Sequence changes in a minibinder to a Chloroflexota reactive intermediate/imine deaminase

Target sequence: MQKESVTTPLVPTPTNPFSLAVKMKGFAFVSGQIGKGIDGKVKEGFAAQTRQAMENLKAIITAAGSSMDDVVKVNIYVTDISKMGELNAIYREYFSEPLPARATVEVTGLGLMAEVEIDAIVACD

Starting binder: MRILVQSAKNRKGNPQYVVLIIDDDGDLLPHSIEKIYTDEDGDIWGKIRFLDPSIDDIYVLLEKN

Predicted structure:
Amino acid sequence: MQKESVTTPLVPTPTNPFSLAVKMKGFAFVSGQIGKGIDGKVKEGFAAQTRQAMENLKAIITAAGSSMDDVVKVNIYVTDISKMGELNAIYREYFSEPLPARATVEVTGLGLMAEVEIDAIVACD
Amino acid sequence: MRILVQSAKNRKGNPQYVVLIIDDDGDLLPHSIEKIYTDEDGDIWGKIRFLDPSIDDIYVLLEKN
């Protein structure tokens, strides 16, 4: 069985060497999404970036033939961990019980000076 | 305002819709799909409620019969 890449017209095609997601063996592994909209621009402000990143994940996961309800793991990378409350308020809009497993860490920097990056592993066929 | 719709099937074969709504500046307009229904012609529509309550609900064509 060979891995399959995923694309969607709702998320910009990567210009760097990665796929938006890769499907294999009943899972899709979704690349970290920053708050970059379809215009190619990182949105201004932590909340706007978080919401855009979550919408990007949702578009990719849906294109992979799955749903946010089938997400099993989420990793979140932020440049300022004190904004966890704001992150969680937006994050909970996208998931229902049972919630995915999750890690959130503070990092020194993210691509394009982003304030948040979110990746996911989702069950799929 | 620009509206983009992605239609795909989930693992159970049921349709799912992603609606992206962007203002004239290219910024995301946060929203939810409050209701999905089929009209008399078989077209599938979504009632969109914006996070900003000052923006009126709209109806978006999700899938043409």

All structures and binding effects described here are model predictions, not experimental findings.

Mutant 1. The binder receives Leu20Met, Ile22Tyr and Leu28Met. On its second strand, Leu20 grazes target Leu10 and Ile22 rests on target Ile38; loop residue Leu28 meets target Arg51. The model estimates that these changes greatly boost binding, and the mutant becomes the baseline. Met20 lies against target Leu10 and Glu55, and Met28 against Glu55. Tyr22 covers target Gly37, Ile38 and Gln52, hydrogen-bonding to Gln52 and the Ile38 backbone. Longer reach and added polar bonds plausibly help, although no change is isolated.

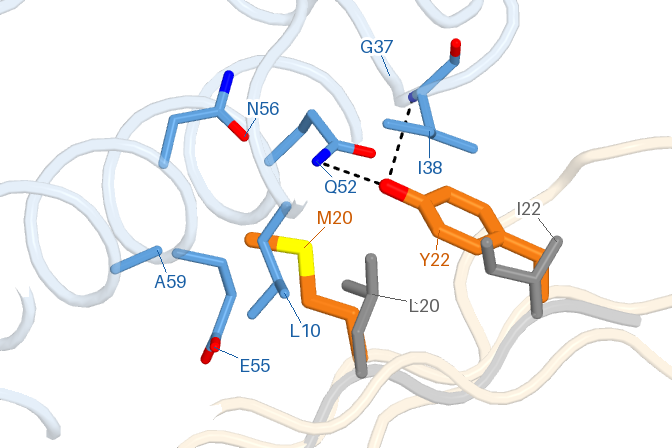
Ile22Tyr and Leu20Met near target Leu10, Ile38, Gln52 and Glu55, with old side chains gray, new ones orange and target residues blue. Here and below, any dashes link polar atoms that lie close in one sampled model; the text follows the consensus of the predictions, so the two can differ.

Mutant 2. Leu4Asn, Ala8Ile and Gln16Gly alter the first two strands. Leu4 contacts target Leu10 and Ile38, Ala8 contacts target Thr62, and Gln16 meets target Thr62 and Ser67 while bonding to the Ser66 backbone. Their predicted effect is to reduce binding sharply, so the baseline stands. No reliable bound arrangement emerges. Lost hydrophobic contact, crowding at position 8 or a strand loosened by glycine could each contribute.

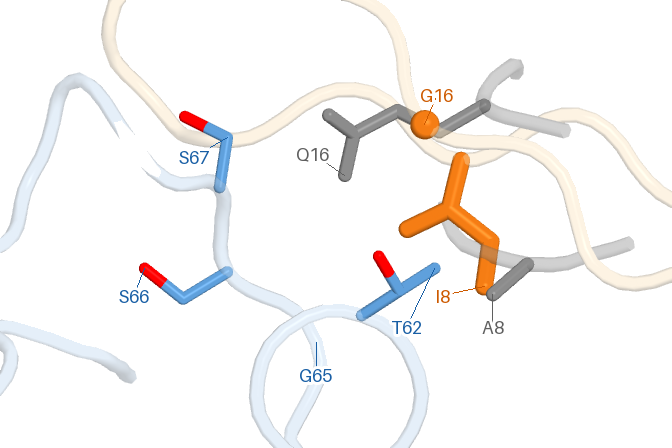
Gln16Gly and Ala8Ile near target Thr62, Gly65, Ser66 and Ser67.

Mutant 3. The changes are Arg11Val and Gln16Ala. From its loop, Arg11 forms salt bridges with target Asp70 and Asp125, contacts Ser66, Ala123 and Cys124, and makes a backbone hydrogen bond with Gly65. Gln16 lies by target Thr62, Ser66 and Ser67. The resulting binder is expected to bind much worse and is discarded. Val11 keeps the backbone bond but cannot pair with the aspartates, a likely cost, and Ala16 only brushes Thr62.

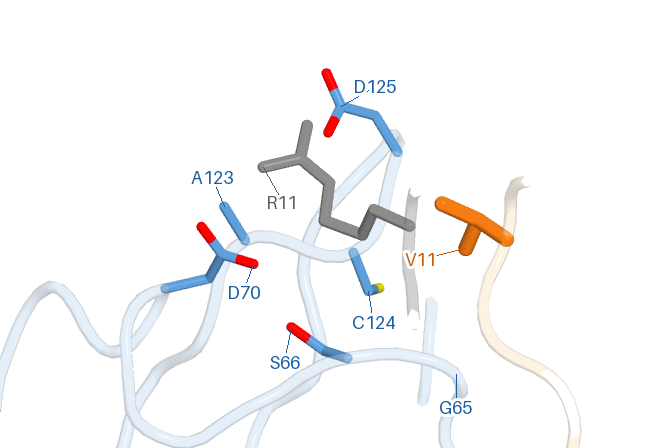
Arg11Val near target Gly65, Asp70 and Asp125.

Mutant 4. Asn14Glu, Met28Leu and Pro30Asn are combined. Asn14 has no stable partner, while the loop residues Met28 and Pro30 touch target Glu55 and Arg51, respectively. The model estimates improved binding, making this the new baseline. The restored Leu28 reaches target Gln52 as well as Glu55, Asn30 stays on Arg51, and Glu14 remains unengaged. Leucine may fit better, but binder Gln16 also loses target Ser66 and Ser67, so the contacts explain little.

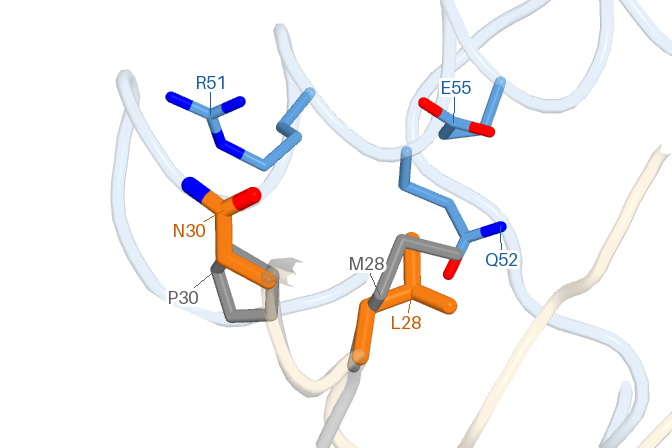
Met28Leu and Pro30Asn near target Arg51, Gln52 and Glu55.

Mutant 5. This mutant carries Val5Ile, Asn10Tyr and Tyr22Lys. On the first strand, Val5 skims target Leu10 and Asn10 skims target Gly65 to Ser67; Tyr22 holds target Gly37, Ile38 and Gln52. The computed effect is a large drop in binding, and the changes are not kept. Tyr10 gains a hydrogen bond to target Asp70, but binder Arg11 loses its packing there, and Lys22 makes only glancing contacts. Losing the tyrosine's ring and hydrogen bonds at position 22 probably outweighs any gain.

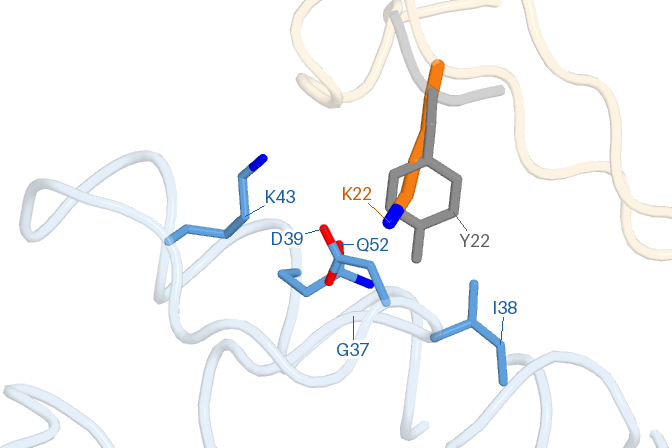
Tyr22Lys near target Gly37, Ile38, Asp39 and Gln52.

Mutant 6. Leu4Arg, Lys9Arg and Arg11Leu replace residues that respectively contact target Leu10 and Ile38, graze target Thr62, Gly65 and Ser66, and pair with target Asp70 and Asp125. The binder is predicted to hold the target far less well, leaving the baseline unchanged. Arg4 loses Ile38, and Arg9 remains peripheral. Leu11 lies against both aspartates without salt bridges, suggesting that bulk cannot replace charge.

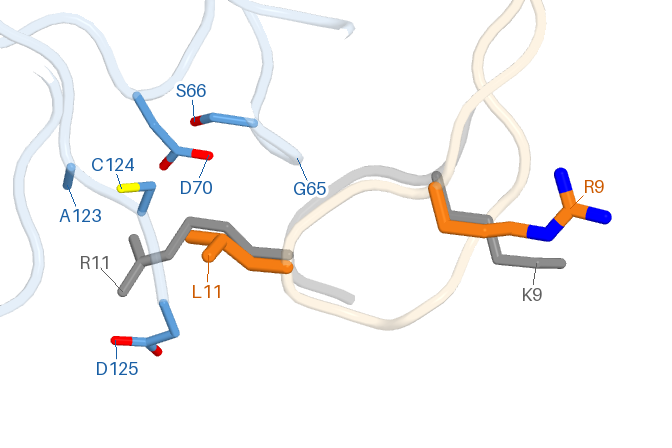
Arg11Leu and Lys9Arg near target Gly65, Ser66, Asp70 and Asp125.

Mutant 7. The changes are Val5Ala, Asn30Pro and Glu63Lys. Val5 skims target Leu10, Asn30 touches target Arg51, and Glu63, on the fifth strand, has no lasting contact. The model estimates essentially unchanged binding, and the baseline is retained. Ala5 and Lys63 engage as little as their predecessors, while Pro30 loses Arg51, which suggests that this contact matters little.

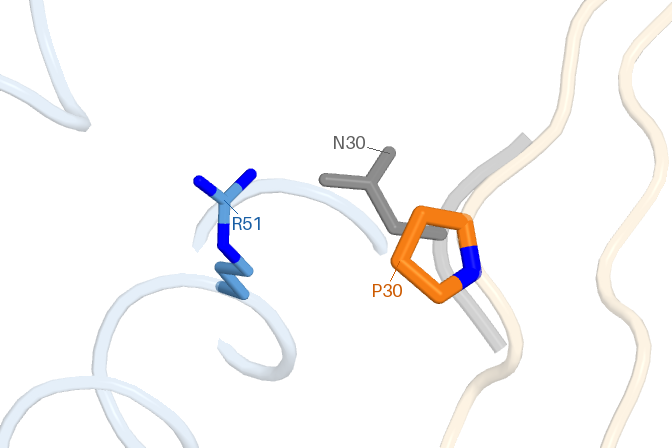
Asn30Pro near target Arg51.

Mutant 8. Lys9Ser, Asn10Tyr and Arg11Ile alter consecutive residues. Lys9 and Asn10 lie loosely around target Gly65 and Ser66, and Arg11 bridges target Asp70 and Asp125. The predicted effect is to weaken binding greatly, so the mutant is dropped. Ser9 bonds to the backbone of target Thr62 and Tyr10 grazes Gly65. Ile11 settles on target Gly65 to Ser67, losing the salt bridges and the backbone bond, probably the main cost.

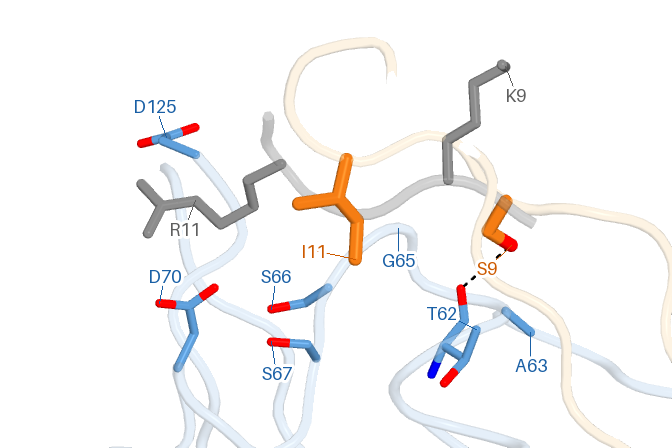
Arg11Ile and Lys9Ser near target Thr62, Gly65, Asp70 and Asp125.

Mutant 9. Ala8Lys, Tyr22Phe and Gly26His are introduced. Ala8 touches target Thr62, Tyr22 bonds to target Ile38 and Gln52, and the loop backbone at Gly26 bonds to target Lys43. This binder is expected to bind much more weakly and is set aside. Lys8 adds target Ala63 and Gly65, and His26 adds target Asp39 while keeping Lys43. Phe22, lacking the hydroxyl, retains only packing on Ile38, a plausible source of the decline.

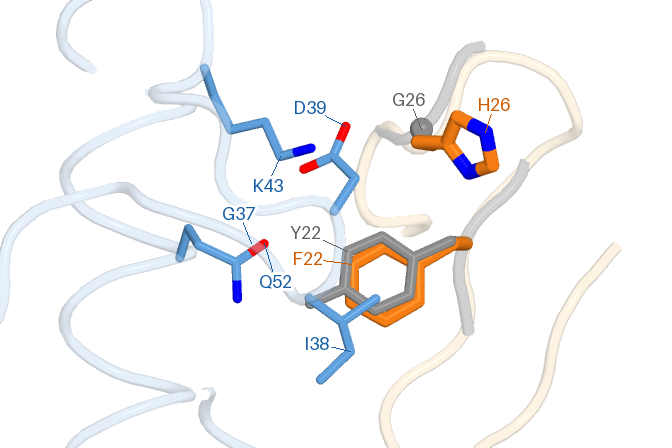
Tyr22Phe and Gly26His near target Ile38, Asp39, Lys43 and Gln52.

Mutant 10. Leu4Arg, Tyr22Phe and Asn30His change the residues facing target Leu10 and Ile38, target Gly37, Ile38 and Gln52, and target Arg51, respectively. The model estimates greatly diminished binding, and the baseline stays. His30 preserves its contact, but Arg4 loses Leu10 and Phe22 makes no hydrogen bonds. A charge beside hydrophobic side chains and the missing hydroxyl may both be costly.

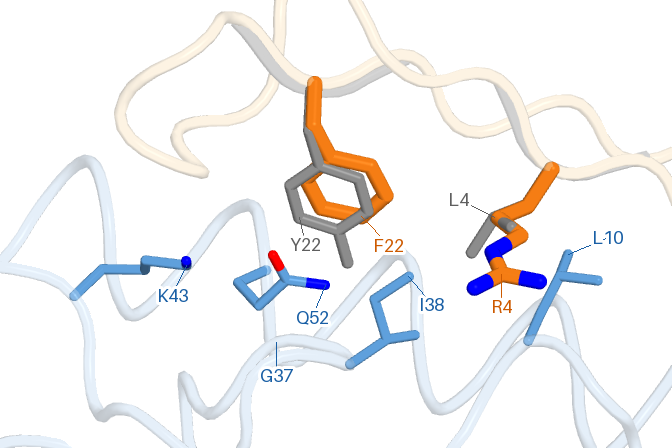
Tyr22Phe and Leu4Arg near target Leu10, Ile38 and Gln52.

Mutant 11. Arg11Ser, Gly26Asp and Leu28Lys all fall in loops. Arg11 pairs with target Asp70 and Asp125, Gly26 bonds to target Lys43, and Leu28 contacts target Gln52 and Glu55. Their computed effect is to lower binding steeply, and none is kept. Ser11 forms no salt bridges, Asp26 places its negative charge near target Asp39, and Lys28 loses Gln52. Lost attraction and added repulsion probably combine.

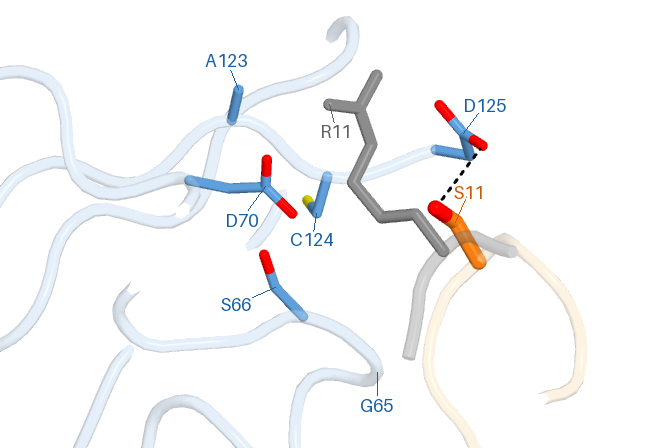
Arg11Ser near target Gly65, Asp70 and Asp125.

Mutant 12. The changes are Met20Lys, Tyr22Ile and Asn30Pro. Met20 rests on target Leu10 and Glu55, Tyr22 on target Gly37, Ile38 and Gln52, and Asn30 on target Arg51. The binder is predicted to bind far worse and is discarded. The model cannot place it confidently. Since Pro30 is tolerated in mutant 7, the strand changes are the likelier cause.

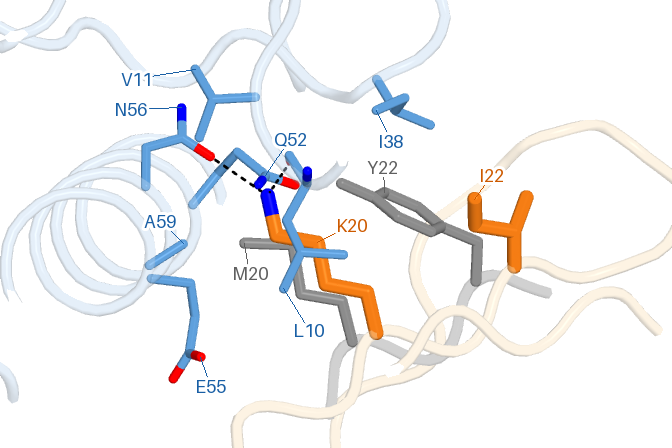
Met20Lys and Tyr22Ile near target Leu10, Ile38, Gln52 and Glu55.

Mutant 13. Asp27Asn and His31Ala alter a loop residue that brushes target Lys43 and a third-strand residue with no stable partner. The model estimates stronger binding, and this mutant becomes the baseline. Neither new residue gains a contact. Elsewhere, binder Gln6 and Gln16 engage target Thr62 as Ala8 leaves it, and binder Gly26 loses its bond to Lys43. Removing a negative charge near target Asp39 might help, but the contacts give no clear explanation.

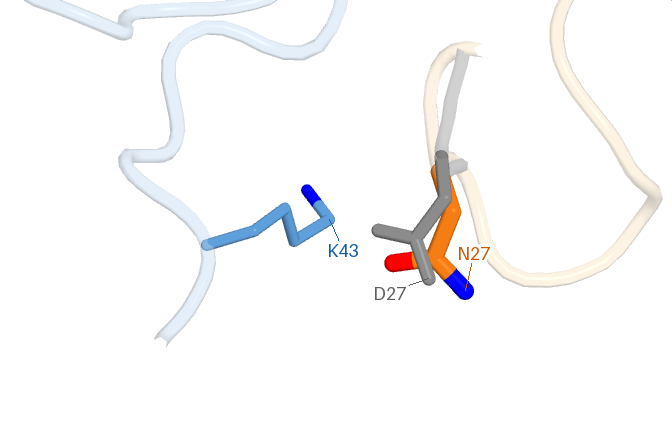
Asp27Asn near target Lys43.

Mutant 14. Arg11Ala, Gln16Met and Val19Ala are combined. Arg11 bridges target Asp70 and Asp125, while on the second strand Gln16 touches target Thr62 and Val19 grazes target Glu55. The predicted effect is a large loss of binding, so the baseline holds. Met16 extends to target Gly65 and Ser66, but Ala11 merely touches Asp125. The added packing apparently cannot offset the lost salt bridges and backbone bond.

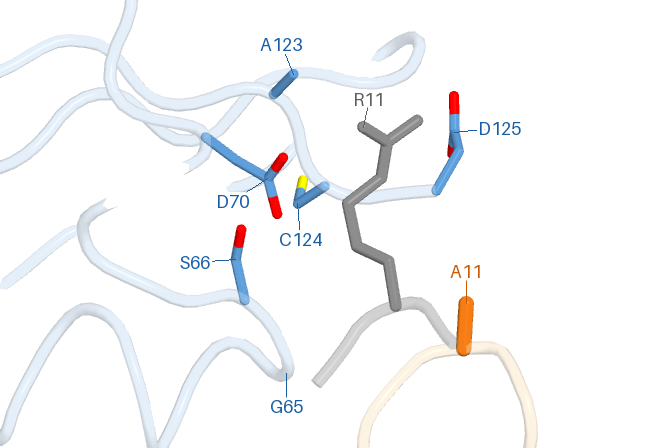
Arg11Ala near target Gly65, Asp70 and Asp125.

Mutant 15. Gln6Thr, Val18Phe and Tyr22Ile affect the first two strands. Gln6 hydrogen-bonds to target Thr8, Thr62 and the Ala59 backbone; Val18 sits among target Leu10, Lys58, Ala59 and Thr62; Tyr22 bonds to target Ile38 and Gln52. This binder is expected to bind much worse and is not kept. No dependable complex is obtained. Threonine may be too short and phenylalanine too large, while isoleucine lacks tyrosine's hydroxyl.

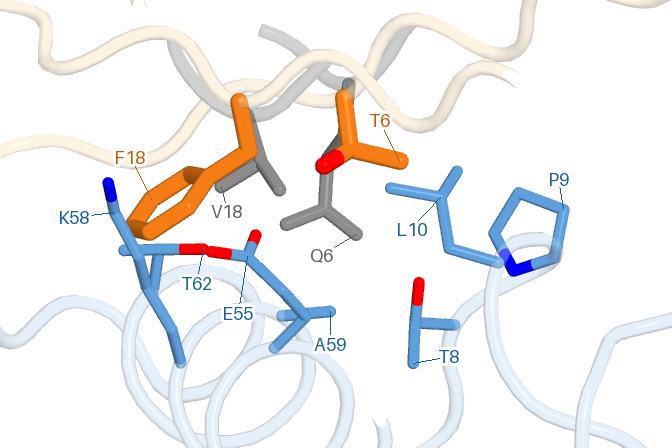
Val18Phe and Gln6Thr, overlaid on the baseline's pose, near target Thr8, Leu10, Ala59 and Thr62.

Mutant 16. The changes are Arg2Lys and Tyr22Phe. Arg2, on the first strand, lies against target Ile38, which Tyr22 engages along with target Gly37 and Gln52. The model estimates sharply reduced binding, and the baseline remains. Lys2 only skims Ile38, and Phe22 again loses Gly37, Gln52 and the hydrogen bonds. With the lysine change so conservative, the hydroxyl is the likelier cause, although it is never removed alone.

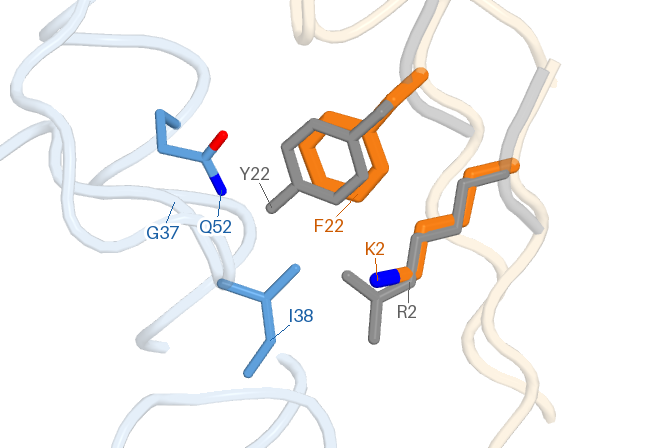
Tyr22Phe and Arg2Lys near target Gly37, Ile38 and Gln52.

The best design is mutant 13, which carries Asn14Glu, Leu20Met, Ile22Tyr, Asp27Asn, Pro30Asn and His31Ala. Its interface is confidently modelled, and its predicted binding far exceeds that of the starting binder.

Final binder: MRILVQSAKNRKGEPQYVVMIYDDDGNLLNASIEKIYTDEDGDIWGKIRFLDPSIDDIYVLLEKN

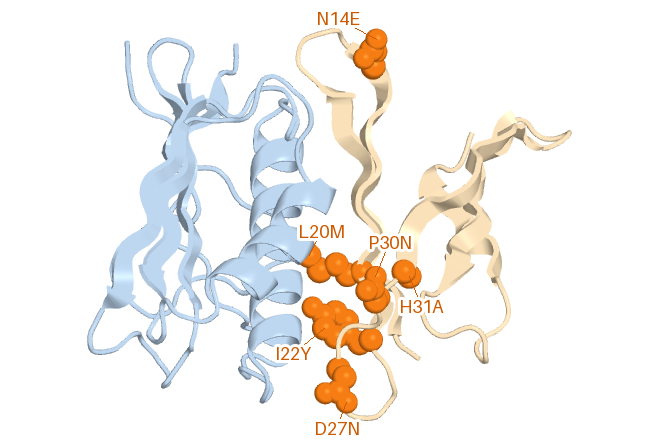
The final complex, with the target pale blue, the binder pale orange and side chains that differ from the start as orange spheres.

The predictions favor arginine at binder position 11, pairing with target Asp70 and Asp125, and tyrosine at 22, packing on and hydrogen-bonding to target Ile38 and Gln52. Every mutant replacing either is predicted to bind much worse, though always with other changes present. Between them, the favored design surrounds target Leu10 with hydrophobic Leu4, Val18 and Met20, directs polar Gln6 toward target Thr8, Ala59 and Thr62, and sets Leu28 against target Gln52 and Glu55. Binder positions 5, 30 and 63 appear tolerant. The predictions argue against uncharged residues at 11, loss of the hydroxyl at 22 and, more tentatively, polar or charged residues at 4 and 20, bulk at 18, and negative charge near target Asp39.